# Designing a minibinder against a Sphingomonas DUF952 protein

The site on this DUF952 domain-containing protein from Sphingomonas posed a problem of mixed chemistry. It spanned helices, strands and loops, with histidines and charged side chains set among small and medium hydrophobic ones. A helical, 94-residue minibinder had to cover the nonpolar patches while accommodating the polar groups between them.

Target sequence: MTIYRILTADDHAALHRDGSFAGSPLDRKDGYIHMSTEDQVAGTLAAHFKGVEGLMLLTIDEARVATDVKWEASRGGALFPHLYRALTLEDVVAERAITIGGDGSHLF

Starting binder sequence: SELEREFDEKLREVEELAEEAGEIDPDLAKFVRNVRKQLARFFRSSPELARQYAEVILLVVERERRKVTEPRVAEILDKLRRVLLEIIERLRRQ

The predicted pose of the binder on its target:
């Protein structure tokens, strides 16, 4: 199952500057980096990023992160992958820009 | 292969930019060096991943360039933008 992380443009630039990403304010509050499966990406975009431009979609190396990921239930019962360490550039195996279509929906 | 040799030449150009940036701004140098590292990693997986990454980083470079007034930093970003465009064009012809 493929794991993804959505980053804002600023967080993405910081990841590349620093080589690591310690988390958004929400990640730090909860104590882990929130990630998504493929089926969860659209819901995350709709819930947290509506209308936001400059988003980047990172494909995460599942094998590399496996020992630090816990699959935990969120509201609604679905399991989400939570990373219990900083994300590093080495964890990333692909990157794509998330664009906004003519109707305002995210395209990825 | 010829594609690999051409790509390696572009990676050397990016490394030279990182060295040049190191004389100006350590954070800029680290950014450029990390871009070079990721380009190399993605290319080892496939040229298409490297092309996609280069397009993503081009967006970042263009955004950051618009914020910059220091001429030496601007020059580094302009050179990086040019190298990224060359990589994108070369890998698109695959």
């Amino acid at each position: 199952m493929t794991i993804y992380r959505i980053l804002t443009a600023d967080d993405h630039a910081a990841l590349h500057r620093d080589g690591s990403f310690a988390g958004s304010p929400l990640d730090r509050k909860d104590g882990y980096i929130h990630m998504s499966t493929e089926d969860q990406v659209a819901g995350t975009l709709a819930a947290h990023f509506k209308g936001v431009e400059g988003l980047m979609l990172l494909t995460i190396d599942e094998a590399r992160v496996a020992t630090d990921v816990k699959w935990e239930a969120s509201r609604g019962g679905a399991l989400f992958p939570h990373l219990y360490r900083a994300l590093t550039l080495e964890d990333v195996v692909a990157e794509r820009a998330i664009t906004i279509g003519g109707d305002g929906s995210h395209l990825f | 292969s010829e594609l690999e040799r051409e790509f390696d030449e572009k990676l050397r150009e990016v490394e030279e930019l990182a060295e040049e940036a190191g004389e100006i701004d350590p954070d800029l140098a680290k950014f450029v060096r990390n871009v070079r590292k990721q380009l190399a990693r993605f290319f080892r997986s496939s040229p298409e991943l490297a092309r996609q990454y280069a397009e993503v980083i081009l967006l970042v470079v263009e955004r950051e360039r618009r914020k910059v007034t220091e001429p030496r930093v601007a020059e580094i970003l302009d050179k990086l933008r040019r190298v990224l465009l060359e990589i994108i064009e070369r890998l698109r012809r695959q």

Every structure and binding effect described here came from computation, with nothing measured. Each mutant was compared with the parent, meaning the best design up to that point. The binder faced the target with helices 2 and 3.

## 1. F42N/Y53S

The predicted binding outlook for F42N/Y53S was strongly negative. In the parent, binder Phe42 lay against target Val92, Val93 and Ala94, while binder Tyr53 hydrogen-bonded to target His16 and rested on Glu95. The mutant could not be placed reliably. Replacing both rings with small polar groups probably removed too much contact surface, and the parent was kept.

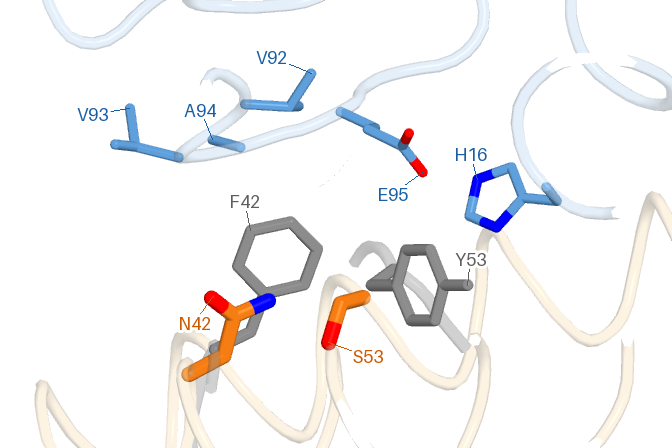
F42N/Y53S near target His16 and Val92 to Glu95, with old side chains in gray, new ones in orange and target residues in blue. These views use one predicted model apiece and draw its polar contacts as dashes; some don't hold up in repeat predictions, and the text doesn't count them.

## 2. D27R/V56Q

Predicted affinity fell steeply following D27R/V56Q, and the pair was discarded. Binder Asp27 had touched target Arg17, and binder Val56 had nestled against target Met56, Glu95 and Arg96. No dependable complex emerged. Arginine beside arginine may have been repulsive, or glutamine too long and polar for the valine's niche.

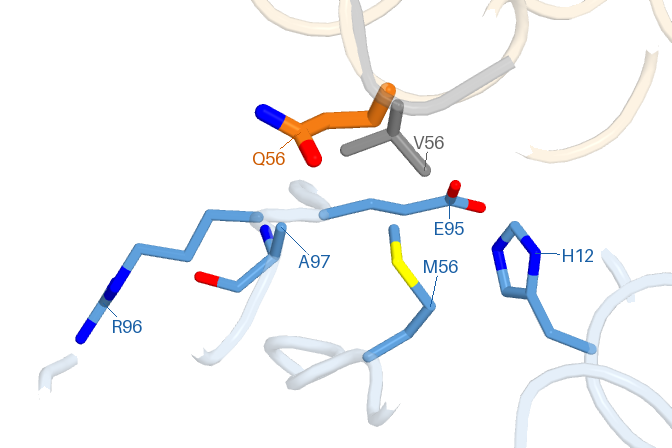
V56Q with target His12, Met56, Glu95, Arg96 and Ala97.

## 3. L59H

L59H produced much weaker predicted binding and was dropped. Binder Leu59, on helix 3, had only grazed target Ala97, yet the histidine mutant had no well-defined binding mode. So marginal a contact did not explain so large an effect.

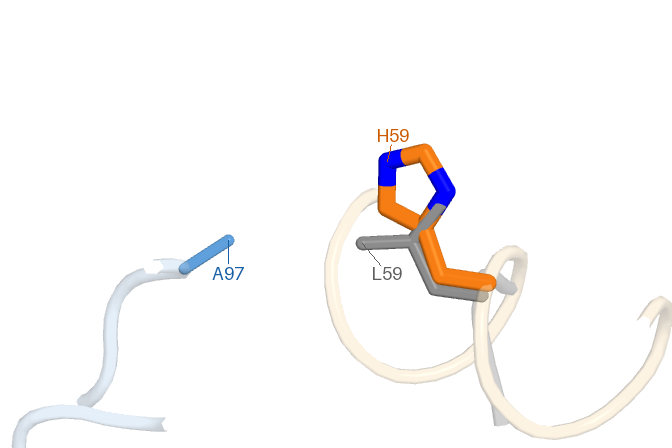
L59H beside target Ala97.

## 4. F31L/R41K

F31L/R41K was scored as about level with the parent, which stayed in place. Binder Leu31 still touched target Arg17 but lacked the phenylalanine's contact with His16, a residue that binder Asn34 also stopped leaning on. Binder Lys41 preserved the arginine's hydrogen bonds to the backbone of target Leu89 and Val92, while losing contact with Glu90. A long cationic donor of either kind apparently served those carbonyls.

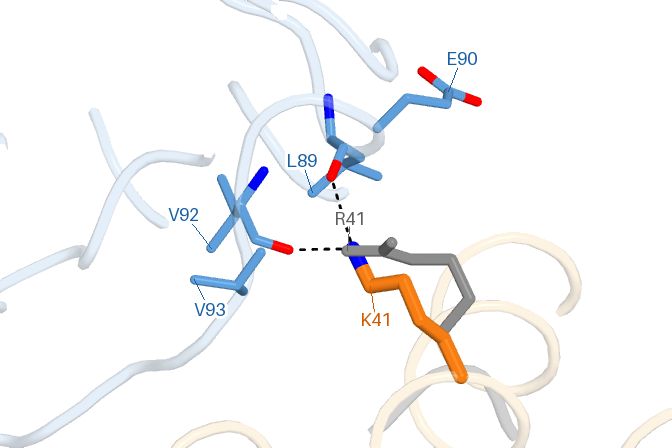
R41K with target Leu89, Glu90, Val92 and Val93.

## 5. Q38E/I57V

For Q38E/I57V, the computed outlook was very poor, and neither mutation was retained. Binder Gln38 had hydrogen-bonded to the backbone of target Leu89, and binder Ile57 had contacted target His16. The mutant's position was uncertain. Glutamate cannot ordinarily donate to a carbonyl and valine has less reach than isoleucine, so either could have been responsible.

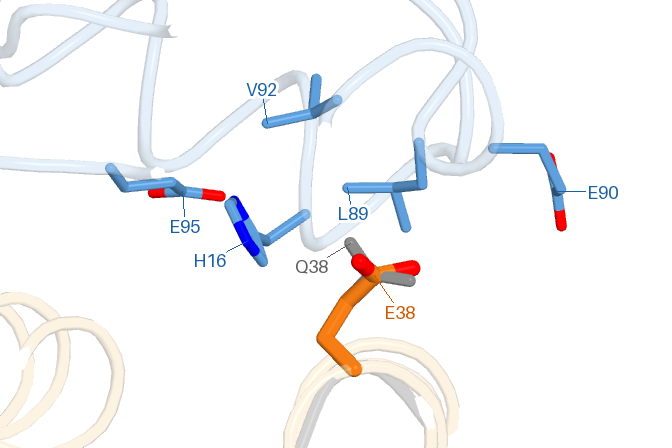
Q38E laid onto the parent's pose, near target His16, Leu89, Glu90, Val92 and Glu95.

## 6. F42Y/L59Q

Modelled affinity increased following F42Y/L59Q, and this mutant became the parent. Binder Tyr42 kept the ring against target Val93 and Ala94, and added hydrogen bonds to Glu95 and the Val92 backbone. Binder Gln59 merely brushed target Ala97, as leucine had. The new hydroxyl, suited to polar groups bordering a nonpolar patch, was the likelier source of the gain, although it was not tested alone. Glutamine's acceptance also suggested that polarity alone had not been the trouble with L59H.

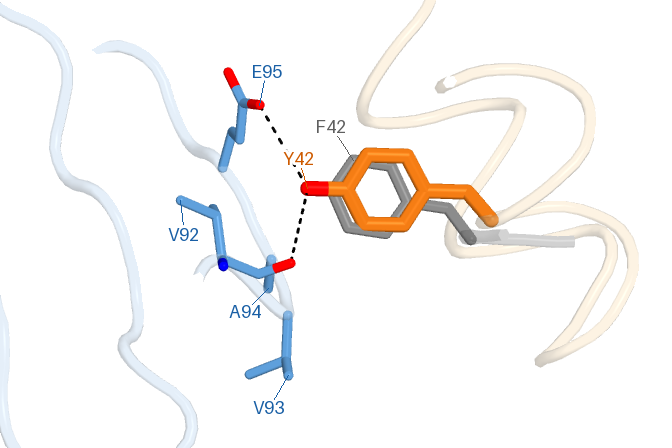
F42Y with target Val92, Val93, Ala94 and Glu95.

## 7. Y53F

What Y53F produced was far weaker predicted binding, so tyrosine stayed. Binder Phe53 still covered target His16 and Glu95, but the hydrogen bond to His16 was gone. Binder Asn34 also lost its packing against that histidine, and a new bond from binder Lys30 to the target's Asp18 backbone did not compensate. Since the mutation removed only a hydroxyl, that group probably anchored the interface around target His16.

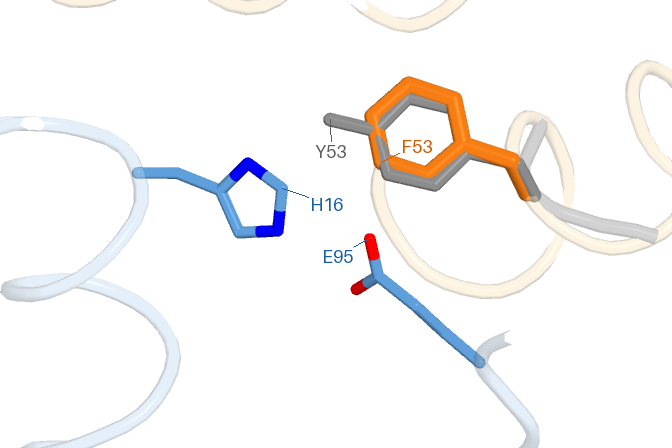
Y53F with target His16 and Glu95.

## 8. R41I/L49A

R41I/L49A came out as a large predicted regression and went no further. Binder Arg41 had bonded to the backbone of target Leu89 and Val92, whereas binder Leu49 had only skimmed target Val93 and Ala94. No trustworthy arrangement was found. Unlike the lysine tried earlier, isoleucine offered no side-chain donor, making R41I the stronger suspect without clearing L49A.

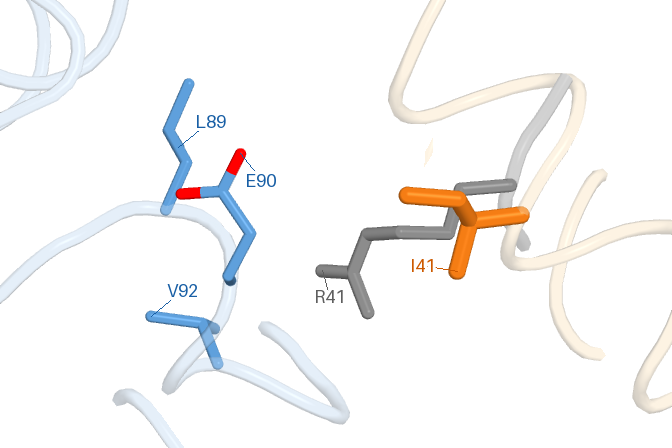
R41I with target Leu89, Glu90 and Val92.

## 9. Q38L/Y42W

The binding outlook for Q38L/Y42W was sharply negative in the model, leaving the parent unchanged. In this parent, binder Gln38 simply rested on target Leu89, while binder Tyr42 bonded to target Glu95 and the Val92 backbone. The mutant did not dock convincingly. Tryptophan's wider ring and differently placed donor may have fitted badly, though the effect of the leucine could not be separated.

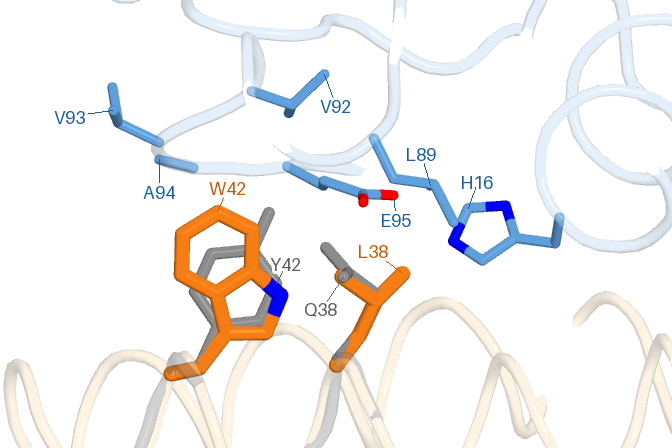
Q38L/Y42W laid onto the parent's pose, near target His16, Leu89 and Val92 to Glu95.

## 10. V60Y

Expected affinity decreased greatly following V60Y, which was rejected. Binder Val60 had sat against target His12, but the tyrosine met Ala13 instead. Binder Ile57 lost contact with target His16, and binder Arg63 with target Ala9. Those losses on both sides suggested that the bulky ring had wedged helix 3 away from the target's helix.

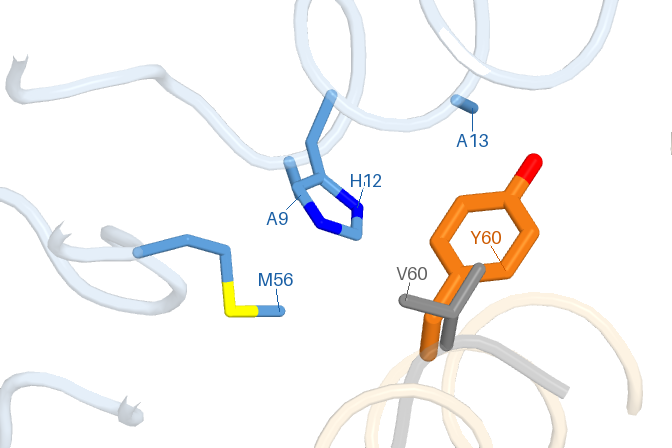
V60Y with target Ala9, His12, Ala13 and Met56.

## 11. D27R/N34H

D27R/N34H gave much weaker binding in the prediction and was set aside. Binder Asn34 had fitted between target His16 and Leu89, hydrogen-bonding to the His16 backbone, and binder Asp27 had adjoined target Arg17. The mutant's placement was unresolved. Histidine may have crowded the asparagine's slot, but D27R had now appeared in two poorly ranked mutants, so charge repulsion was also plausible.

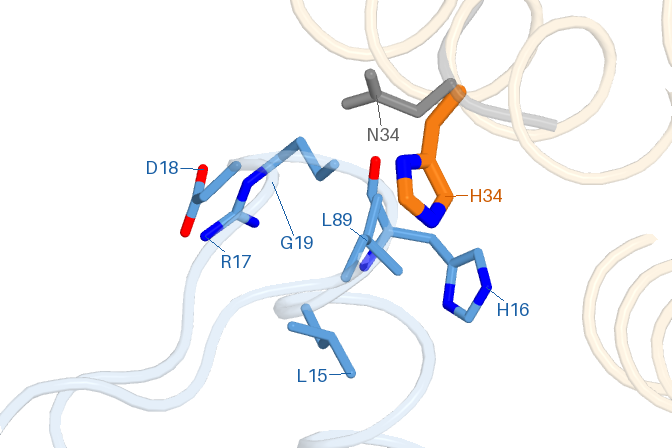
N34H laid onto the parent's pose, near target Leu15 to Gly19 and Leu89.

## 12. L49E/R63N

L49E/R63N registered as a predicted improvement on the parent and replaced it. Binder Glu49 exchanged the leucine's faint contacts with target Val93 and Ala94 for a salt bridge to Arg96. Binder Asn63 kept the arginine's contact with target Ala9 and added a hydrogen bond to Asp10. Nearby, binder Gln52 engaged target Arg96, and binder Glu64 reached target Ala13. Better polar pairing at both ends of the helix 3 contact probably helped, though each mutation's share was unknown.

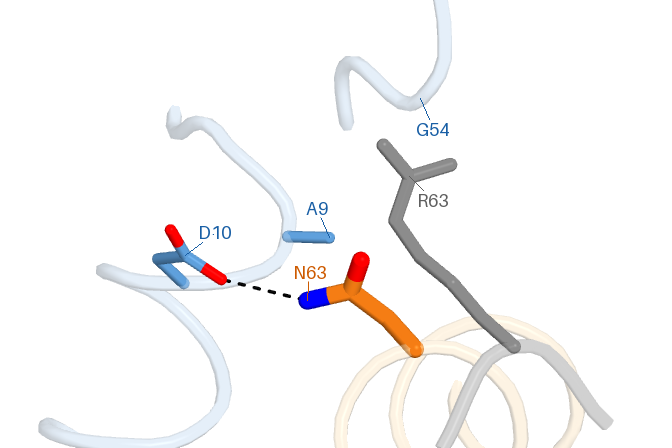
R63N with target Ala9, Asp10 and Gly54.

## 13. K30A/K37N

The modelled outlook for K30A/K37N was heavily negative, and both lysines stayed. Binder Lys30 had lightly touched target His16 and Arg17, while binder Lys37 had formed a salt bridge with target Glu90. No credible binding geometry remained. Losing that charge pair to a short, neutral asparagine was the more obvious explanation, but K30A may have contributed.

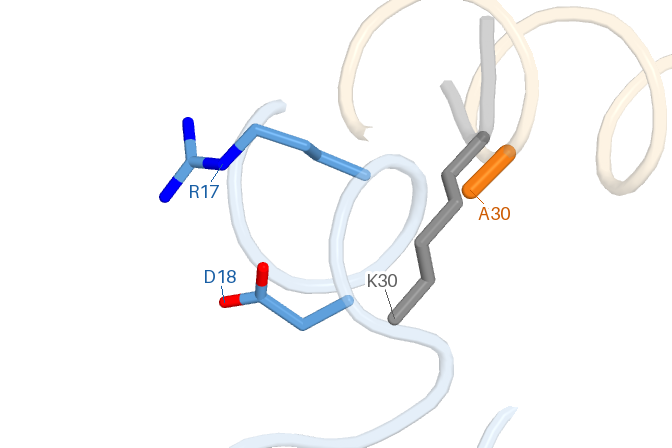
K30A with target Arg17 and Asp18.

## 14. D27E/Y42V

Computed affinity dropped far below the parent's following D27E/Y42V, so the pair was not carried forward. Binder Tyr42 had covered target Val93 to Glu95 and hydrogen-bonded to Glu95. The model could not settle on a complex. D27E preserved the binder's negative charge beside target Arg17, whereas valine gave up both ring and hydroxyl, making Y42V the more probable cause.

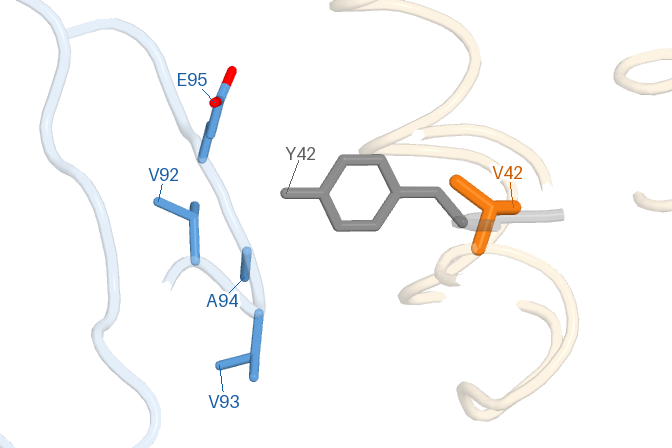
Y42V with target Val92, Val93, Ala94 and Glu95.

## 15. V60T

V60T produced much tighter predicted binding and became the parent. Binder Thr60 retained the valine's contacts with target His12 and Ala13 and added a hydrogen bond to His12. Binder Gln38 also regained its bond to the backbone of target Leu89. Threonine is nearly the same shape as valine, so it apparently gave the histidine a polar partner without the crowding inferred for tyrosine.

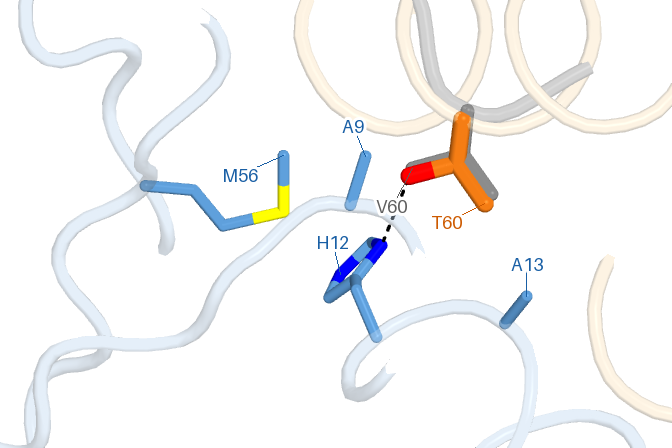
V60T with target Ala9, His12, Ala13 and Met56.

## 16. Y53R/K67H

Y53R/K67H was a major regression from the parent by prediction and was not adopted. Binder Tyr53 had supplied a ring and a hydrogen bond to target His16, and binder Lys67 a salt bridge to target Asp10. The mutant's orientation was indeterminate. Flexible arginine probably could not reproduce the tyrosine's geometry, and a shorter, mostly neutral histidine was unlikely to maintain the salt bridge. Either loss might have sufficed.

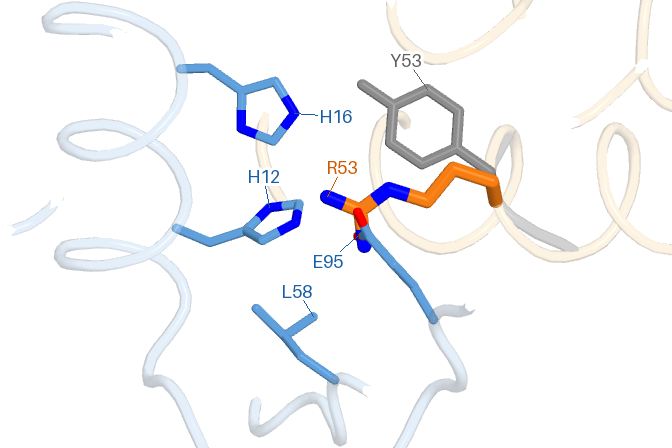
Y53R laid onto the parent's pose, near target His12, His16, Leu58 and Glu95.

## The best design

The best design carried F42Y/L49E/L59Q/V60T/R63N. It ranked far above the starting binder, and its interface was predicted with confidence.

Final binder sequence: SELEREFDEKLREVEELAEEAGEIDPDLAKFVRNVRKQLARYFRSSPEEARQYAEVILQTVENERRKVTEPRVAEILDKLRRVLLEIIERLRRQ

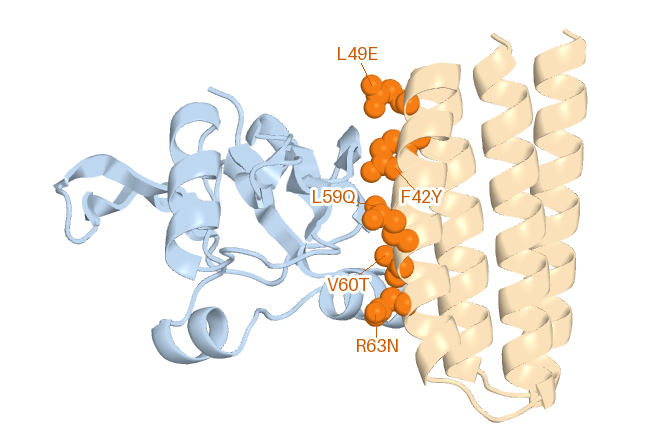
The whole final complex, with the target in pale blue, the binder in pale orange and side chains that differ from the start as orange spheres.

## What the target wanted from a binder

The predictions favored side chains that combined close packing with a well-placed hydroxyl. The clearest cases, each isolated by a single mutation, were binder Tyr53 against target His16 and binder Thr60 against target His12. Binder Tyr42, lying over target Val93 and Ala94 and bonding to Glu95, fitted the same pattern. Binder Val56 and Ile57 provided nonpolar contact around this center.

Evidence for the surrounding positions came from paired mutations and was less certain. It favored donors toward the target's backbone at binder positions 34, 38 and 41, with arginine or lysine at 41. It also favored complementary polar groups at the edges: binder Lys37 for target Glu90, binder Glu49 for target Arg96, and binder Asn63 and Lys67 for target Asp10.

The predictions argued most directly against removing the hydroxyl at binder position 53, placing a bulky ring at 60, or putting histidine at 59. More tentatively, they disfavored small residues or tryptophan at 42, arginine at 27 beside target Arg17, and loss of the binder's salt-bridging lysines.